Q: This site on an AlpA family phage regulatory protein from Alteromonadaceae mixes positively charged arginines and lysines with exposed nonpolar side chains. How does an 89-residue minibinder accommodate both kinds of chemistry?

The target: MTDVTILRLPEVLLKSGSKRSTLWQHIKAGLFVPPIKLGGRSSGFIKHEVDAIIAAHAVGMDDKEVKDLVVKLVEKRKESASKLLQELVA

The starting binder: SNEVSEREVQEFVDLLVANHGSPRALRIFDRVWDRGEARASLRAMERVARLLAEKARALGKDESLLDLTEAYRFYADDFRARLEERAAQ

Predicted complex (target, then binder):
Amino acid sequence: MTDVTILRLPEVLLKSGSKRSTLWQHIKAGLFVPPIKLGGRSSGFIKHEVDAIIAAHAVGMDDKEVKDLVVKLVEKRKESASKLLQELVA
Amino acid sequence: SNEVSEREVQEFVDLLVANHGSPRALRIFDRVWDRGEARASLRAMERVARLLAEKARALGKDESLLDLTEAYRFYADDFRARLEERAAQ
């Protein structure tokens, strides 16, 4: 079972060094992962996905490479969730 | 601390609308949020979101203004959720 740590918006802004406008623009442009809904008005981000994007910037990936990484992260997010749900509905 | 006033709410909305589609709107957006959170002014920030949405509808479907409105709503929802969680603890 993979542990999933959730970061809240202030933590993501601090960790990434981004302003709110920058984070929003990156999400819309596919340069950052979309948030997940936690219930009610709450949103969060999966920590390992955020860390992956920060590491991508640290090694000098360009926008195209980051967009490709984001696509892969979101695909893996969906695949992992689907596997877990299938296991529960044996 | 001093809450964001109704006059400041109207000024923020006017500035955001007047500058939508330019880089200045992003700087104004960030400044508005920095002030609102620093003053714990949830009600004022929610009112900015409502007024901005009303202006976006009134001015048509400008993609920049709609995007700014979505961004503002996203952060306002999060701010409310965090304050409600804190109050429940």
């Amino acid at each position: 079972m993979t542990d999933v740590t959730i970061l809240r918006l202030p933590e993501v802004l601090l960790k990434s060094g981004s302003k709110r406008s920058t984070l929003w623009q990156h999400i819309k442009a596919g340069l950052f992962v979309p948030p997940i809904k936690l219930g009610g008005r709450s949103s969060g981000f999966i920590k390992h996905e955020v860390d992956a994007i920060i590491a991508a910037h640290a090694v000098g990936m360009d926008d195209k490479e980051v967009k490709d990484l984001v696509v892969k992260l979101v695909e893996k997010r969906k695949e992992s969730a689907s596997k877990l749900l299938q296991e529960l509905v044996a | 601390s001093n809450e964001v006033s109704e006059r400041e709410v109207q000024e923020f909305v006017d500035l955001l609308v007047a500058n939508h589609g330019s880089p200045r709107a992003l700087r104004i957006f960030d400044r508005v949020w920095d002030r609102g959170e620093a003053r714990a002014s949830l009600r004022a920030m929610e009112r900015v979101a409502r007024l901005l949405a009303e202006k976006a509808r009134a001015l048509g479907k400008d993609e920049s203004l709609l995007d700014l409105t979505e961004a503002y709503r996203f952060y306002a929802d999060d701010f409310r959720a965090r304050l409600e969680e804190r109050a429940a603890q």

A: It presents two helices. Binder helix 2 lies against the target's Lys19, Arg20, Ser21 and Gln25, while helix 4 runs from the target's Trp24 and Lys28 past Leu9 to Arg8, Arg41 and Ser42. Every structure and outcome here is computed, and none is measured. Each mutant is compared with its parent, the best design up to that point.

Q: Binder Asp78, on helix 4, forms a salt bridge with target Arg8 and rests against Leu9. Would Asp78Glu disrupt binding?

A: Yes, predicted binding is weaker, so Asp78 stays. Glutamate still touches Leu9 but loses the salt bridge. The charge is unchanged, which suggests that the extra methylene carries the carboxylate out of position.

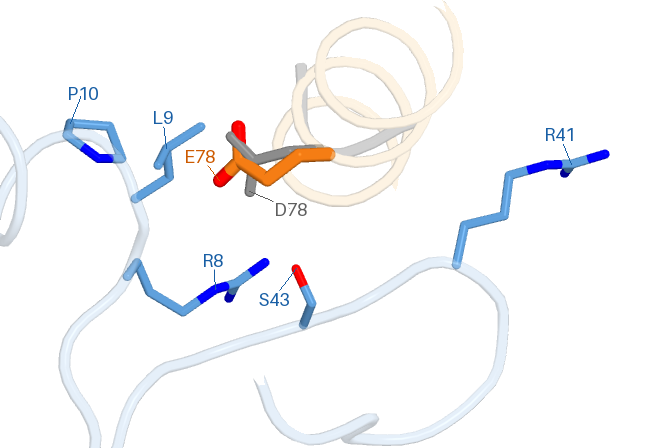
Asp78Glu near target Arg8, Leu9 and Pro10, with the old side chain gray, the new one orange and target residues blue. In every panel, a dashed line is a polar contact in that particular model; the text follows the consensus of the predictions, so the two can differ.

Q: On helix 2, binder Glu37 pairs with target Arg20. Does Glu37Asp sacrifice binding strength?

A: Yes, a great deal of predicted strength is lost, and the parent stands. The mutant cannot be placed reliably on the target, so its contacts are unknown. The shorter acid may fail to reach Arg20.

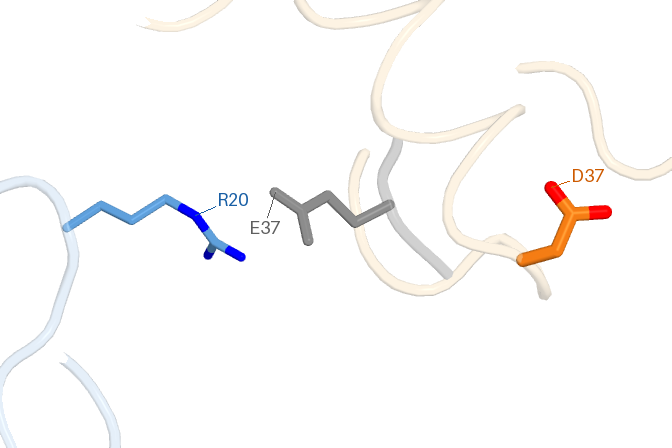
Glu37Asp laid onto the parent's pose, beside target Arg20.

Q: Binder Gly36, also on helix 2, has no consistent contact with the target. Does Gly36Met improve or worsen binding?

A: It improves predicted binding, and Met36 is carried forward. Methionine makes no lasting target contact either, so the contacts do not explain the gain. It favors helices more than glycine does and might steady helix 2.

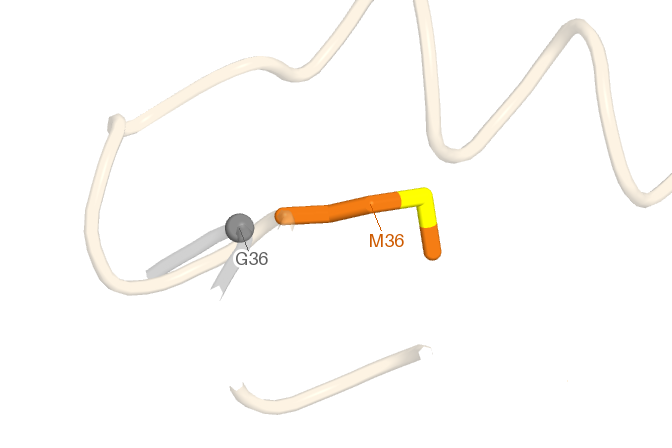
Gly36Met, with no target residue close enough to be drawn.

Q: Binder Tyr75, on helix 4, lies against target Leu9 and Arg20 and hydrogen-bonds to the Arg20 backbone. Does Tyr75Phe give the target a stronger partner?

A: No, a weaker one is predicted, and tyrosine stays. Phenylalanine touches Leu9, Arg20 and now target Trp24, but has no hydroxyl for the hydrogen bond. Binder Phe74 also loses contact with Leu9. The added packing apparently cannot repay these losses.

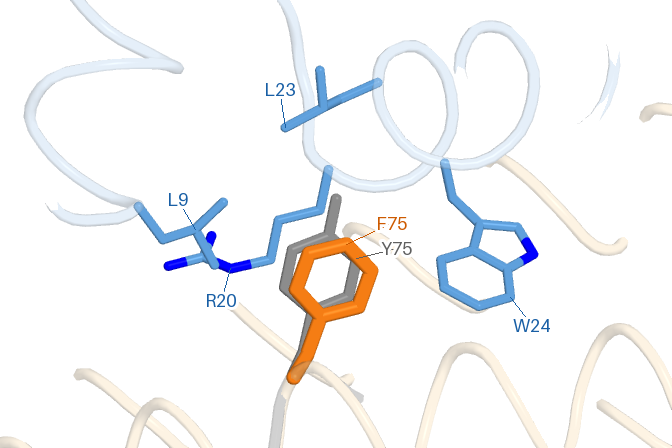
Tyr75Phe among target Leu9, Arg20, Leu23 and Trp24.

Q: Can Tyr75Trp, with a larger ring in place of that same tyrosine, out-bind the parent?

A: No, it is predicted to fall far short. Tryptophan touches target Arg20 and Ser21 but gives up Leu9 and the backbone bond. Among other shifts, binder Asp34 gains a salt bridge with target Lys19, binder Arg50 approaches the like-charged target Arg41, and binder Glu85 loses its bond to target Ser42. The bulky ring probably alters how the binder sits. Tyr75 remains.

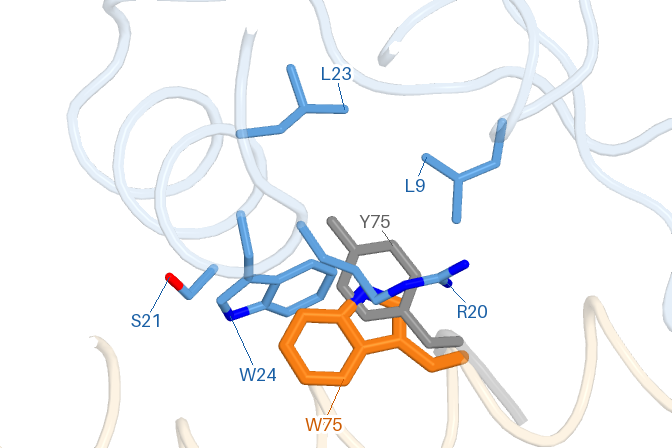
Tyr75Trp with target Leu9, Arg20, Ser21 and Trp24.

Q: In the parent, binder Asp34 only grazes target Arg20, while binder Asp78 meets target Arg8 and Leu9. Would Asp34Asn with Asp78Asn disrupt binding?

A: Yes, predicted binding is severely disrupted, and neither is kept. No dependable bound arrangement emerges. Both replacements remove a negative charge facing a positive surface. Losing the Arg8 salt bridge is a plausible cause, but this pair cannot separate the two effects.

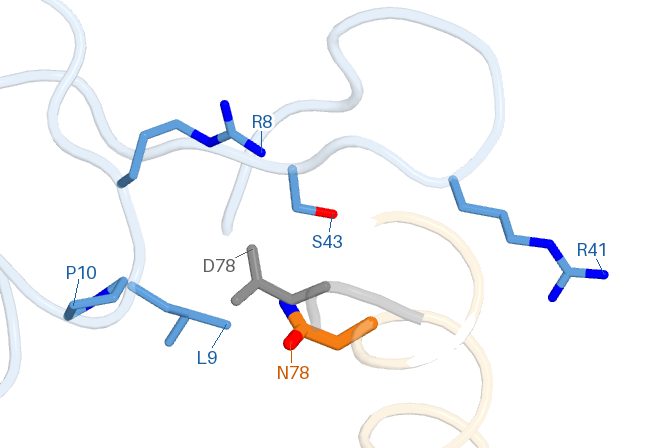
Asp78Asn from the double mutant, laid onto the parent's pose near target Arg8, Leu9 and Arg41.

Q: On helix 2, binder Phe29 covers target Arg20 and Ser21, and binder Trp33 leans on that arginine too. Do Phe29Gln and Trp33Glu together sacrifice strength?

A: Yes, computed strength drops sharply, so both rings stay. The modelled complex is too uncertain to assign contacts. Aromatic faces can shelter an arginine's long side chain, and flexible polar residues probably do that poorly, though either replacement could account for the loss.

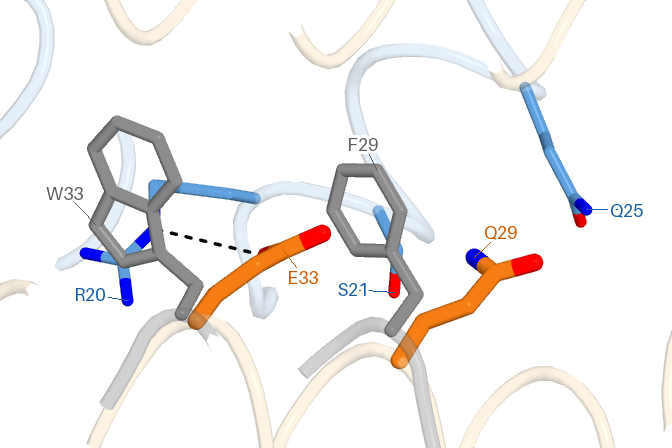
Phe29Gln and Trp33Glu opposite target Arg20, Ser21 and Gln25.

Q: Binder Phe74, on helix 4, sits among target Leu9, Trp24 and Pro35. Can you tell me whether Phe74Met improves or worsens binding?

A: It worsens predicted binding greatly and is dropped. Methionine keeps only Pro35. Binder Asp67 also loses its hydrogen bond to Trp24, and binder Asp77 and Ala81 lose interactions with target Arg41. A broad, rigid ring seems to span this nonpolar patch better than a flexible chain.

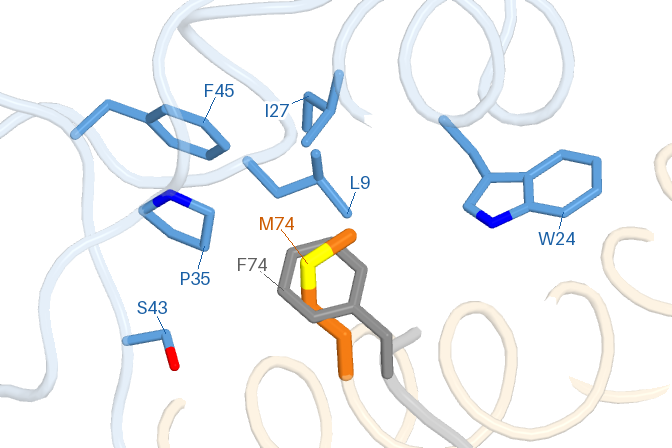
Phe74Met among target Leu9, Trp24, Ile27 and Pro35.

Q: Binder Asp77, on helix 4, makes a salt bridge with target Arg41. Does Asp77Glu make a stronger partner than the parent?

A: No, a weaker one is expected, so Asp77 stays. Glutamate makes only marginal contact with Arg41. As at position 78, the longer acid seems to put the same charge in a less useful place.

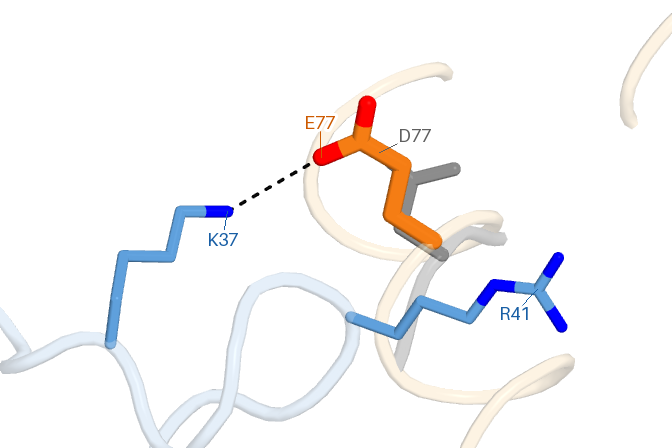
Asp77Glu near target Lys37 and Arg41.

Q: Asp78Leu puts a nonpolar side chain where the binder's aspartate meets target Arg8 and Leu9. Can it out-bind the parent?

A: No, its computed binding falls far short, and the parent stands. Leucine touches target Leu9, Pro35, Ser43 and Phe45, and binder Phe74 and Tyr75 gain contacts with target Ile27 and Trp24, respectively. Yet the salt bridges from binder positions 77 and 78 vanish, and Phe74 leaves Leu9. More nonpolar contact appears to be a poor exchange for those charge pairs.

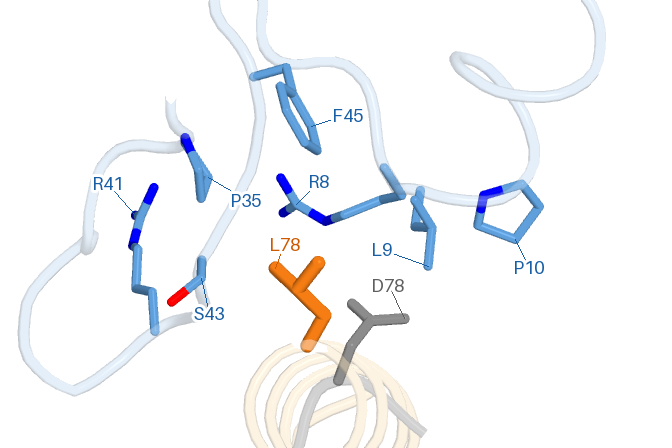
Asp78Leu with target Arg8, Leu9, Pro35, Ser43 and Phe45.

Q: Binder Glu85, late in helix 4, pairs with target Arg8 and hydrogen-bonds to Ser42. Would Glu85Asp disrupt binding?

A: Yes, heavy disruption is predicted, and Glu85 is retained. The mutant has no trustworthy placement on the target. A shorter side chain may struggle to serve both partners at once.

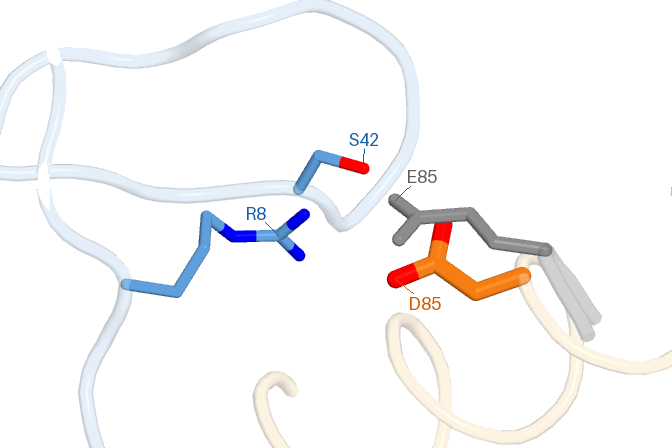
Glu85Asp laid onto the parent's pose, beside target Arg8 and Ser42.

Q: Binder Leu26, on helix 2, touches target Ser21 and Gln25. Does Leu26Gly sacrifice binding strength?

A: No, predicted strength improves, and Gly26 joins Met36 in the parent. The leucine packing gives way to a hydrogen bond between the binder's backbone and Ser21. Removing the side chain probably lets the backbone come closer.

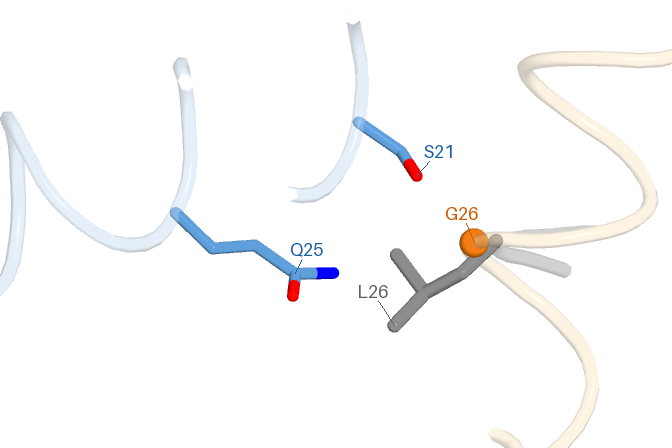
Leu26Gly next to target Ser21 and Gln25.

Q: Binder Asp67, on helix 4, hydrogen-bonds to target Trp24. Does Asp67Phe improve or worsen binding?

A: It makes modelled binding much worse, so the parent is unchanged. Phenylalanine lies against target Trp24, Gln25 and Lys28, but the hydrogen bond disappears. Trp24 also loses contact with binder Glu70 and gains it with binder Tyr75. In these surroundings, the ring may fit only by disturbing the packing around Trp24.

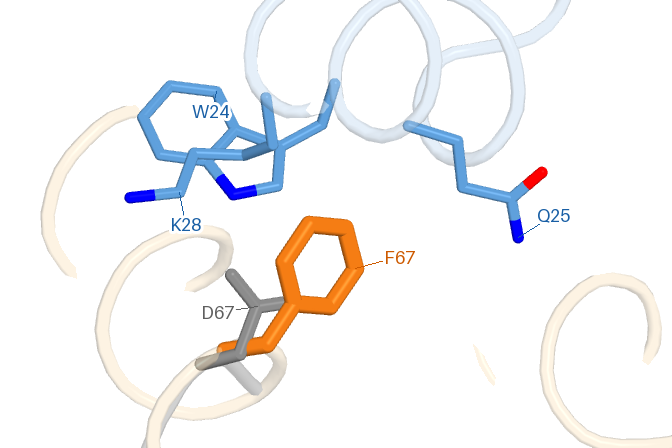
Asp67Phe facing target Trp24, Gln25 and Lys28.

Q: Binder Arg82, on helix 4, touches target Pro10 and sits near the like-charged Arg20, while binder Glu85 holds target Arg8 and Ser42. Does Arg82Lys with Glu85Asp give a stronger partner?

A: No, a weaker one is predicted, and neither is adopted. Lysine keeps Pro10 without the close approach to Arg20. Aspartate pairs with Arg8 but misses Ser42, which may explain the deficit. So the shorter acid can reach Arg8, but the milder loss than with Glu85Asp alone cannot be credited to lysine, because the parent has also acquired Gly26.

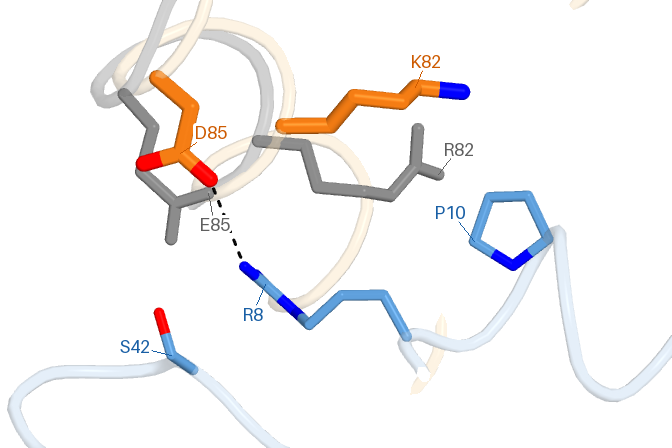
Arg82Lys and Glu85Asp with target Arg8, Pro10 and Ser42.

Q: Binder Asp67 bonds to target Trp24, and binder Ala71, a helical turn away, rests on the same ring. Can Asp67Phe with Ala71Gly out-bind the parent?

A: Yes, it is predicted to, and both are carried forward. Phe67 again meets target Trp24, Gln25 and Lys28, but now its backbone hydrogen-bonds to Trp24, which Gly71 only brushes. Binder Arg82 also no longer sits close to target Arg20. Since Asp67Phe alone fares badly in the same parent, removing the alanine methyl probably makes room for Trp24 to settle against the new ring. The effect of Ala71Gly alone is unknown.

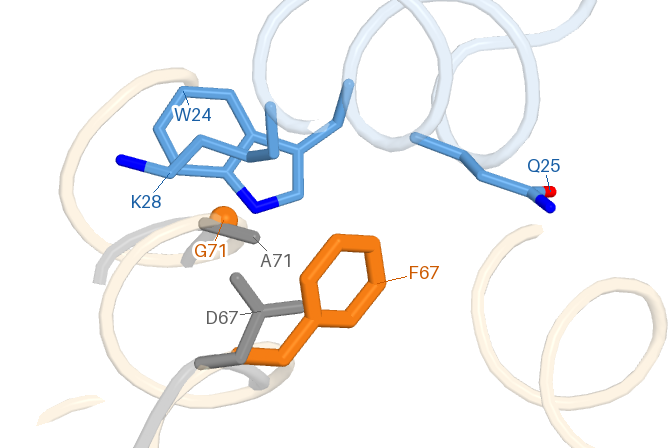
Asp67Phe and Ala71Gly facing target Trp24, Gln25 and Lys28.

Q: Binder Glu70, on helix 4, touches target Trp24 and forms a salt bridge with Lys28. Would Glu70Asp disrupt binding?

A: No, predicted binding looks undisturbed, and with no clear gain the parent keeps Glu70. Aspartate retains the Trp24 contact and loses the salt bridge, suggesting that this charge pair contributes little.

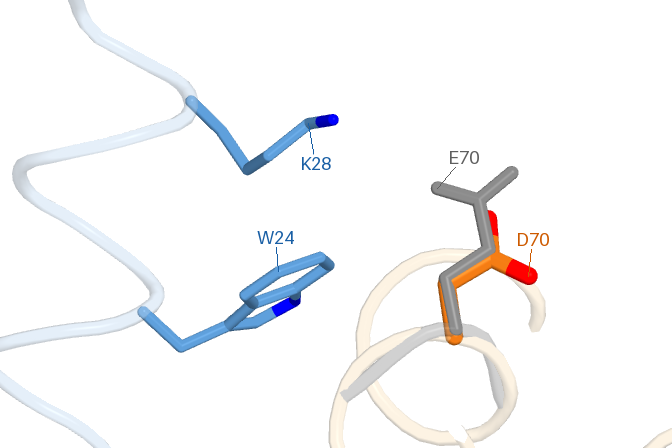
Glu70Asp beside target Trp24 and Lys28.

Q: Binder Asp30, on helix 2, touches target Lys19 and Ser21, and hydrogen-bonds to the backbones of Arg20 and Ser21 and to the serine's side chain. Does Asp30Ile sacrifice strength?

A: Yes, the predicted loss is large, and Asp30 stays. No convincing bound position is found. Isoleucine's side chain cannot accept hydrogen bonds, so it would probably leave those polar target groups without a partner.

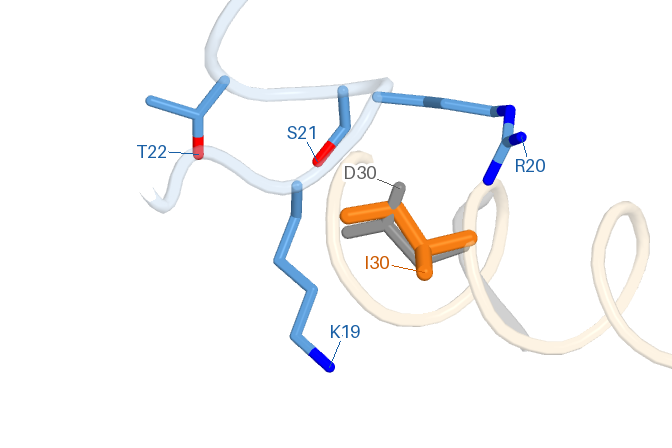
Asp30Ile laid onto the parent's pose, near target Lys19, Arg20, Ser21 and Thr22.

Q: Which design comes out best overall?

A: The one combining Leu26Gly, Gly36Met, Asp67Phe and Ala71Gly. It is predicted to bind far better than the starting design, and its interface is modelled with confidence.

Its sequence: SNEVSEREVQEFVDLLVANHGSPRAGRIFDRVWDRMEARASLRAMERVARLLAEKARALGKDESLLFLTEGYRFYADDFRARLEERAAQ

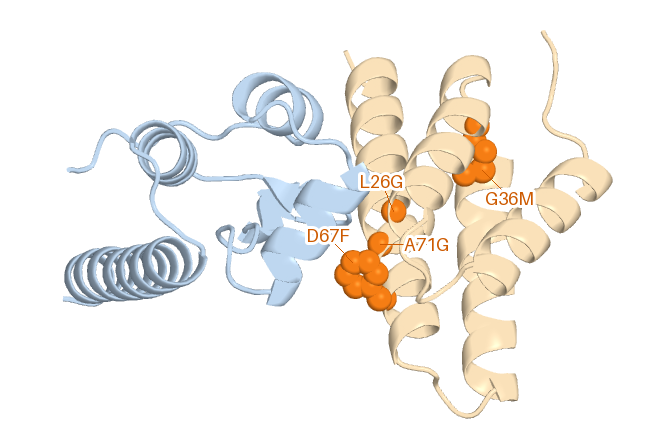
The whole final complex, with the target pale blue, the binder pale orange and side chains that differ from the start as orange spheres.

Q: What does this target want from a binder?

A: The predictions favor aromatic packing flanked by precisely placed acids. On binder helix 4, Phe74 spans target Leu9, Trp24, Ile27 and Pro35, and binder Tyr75 offers its hydroxyl to the target's Arg20 backbone. Short acids suit binder positions 77 and 78, facing target Arg41 and Arg8, while the longer Glu85 reaches both target Arg8 and Ser42. Position 70 accepts either acid.

On helix 2, they favor Asp30 against the target's Arg20 and Ser21 backbone, Glu37 paired with that arginine, and the Phe29 and Trp33 rings, assessed only together. Glycine suits position 26, where the backbone can bond to target Ser21, and Met36 seems to help indirectly. Back on helix 4, Phe67 is favored only when accompanied by Gly71.

The predictions argue against changing the length of the key acids, making positions 30 or 78 nonpolar, and replacing the central rings with near substitutes. Extra contact tends not to pay here when it costs a well-placed hydrogen bond or a salt bridge to arginine.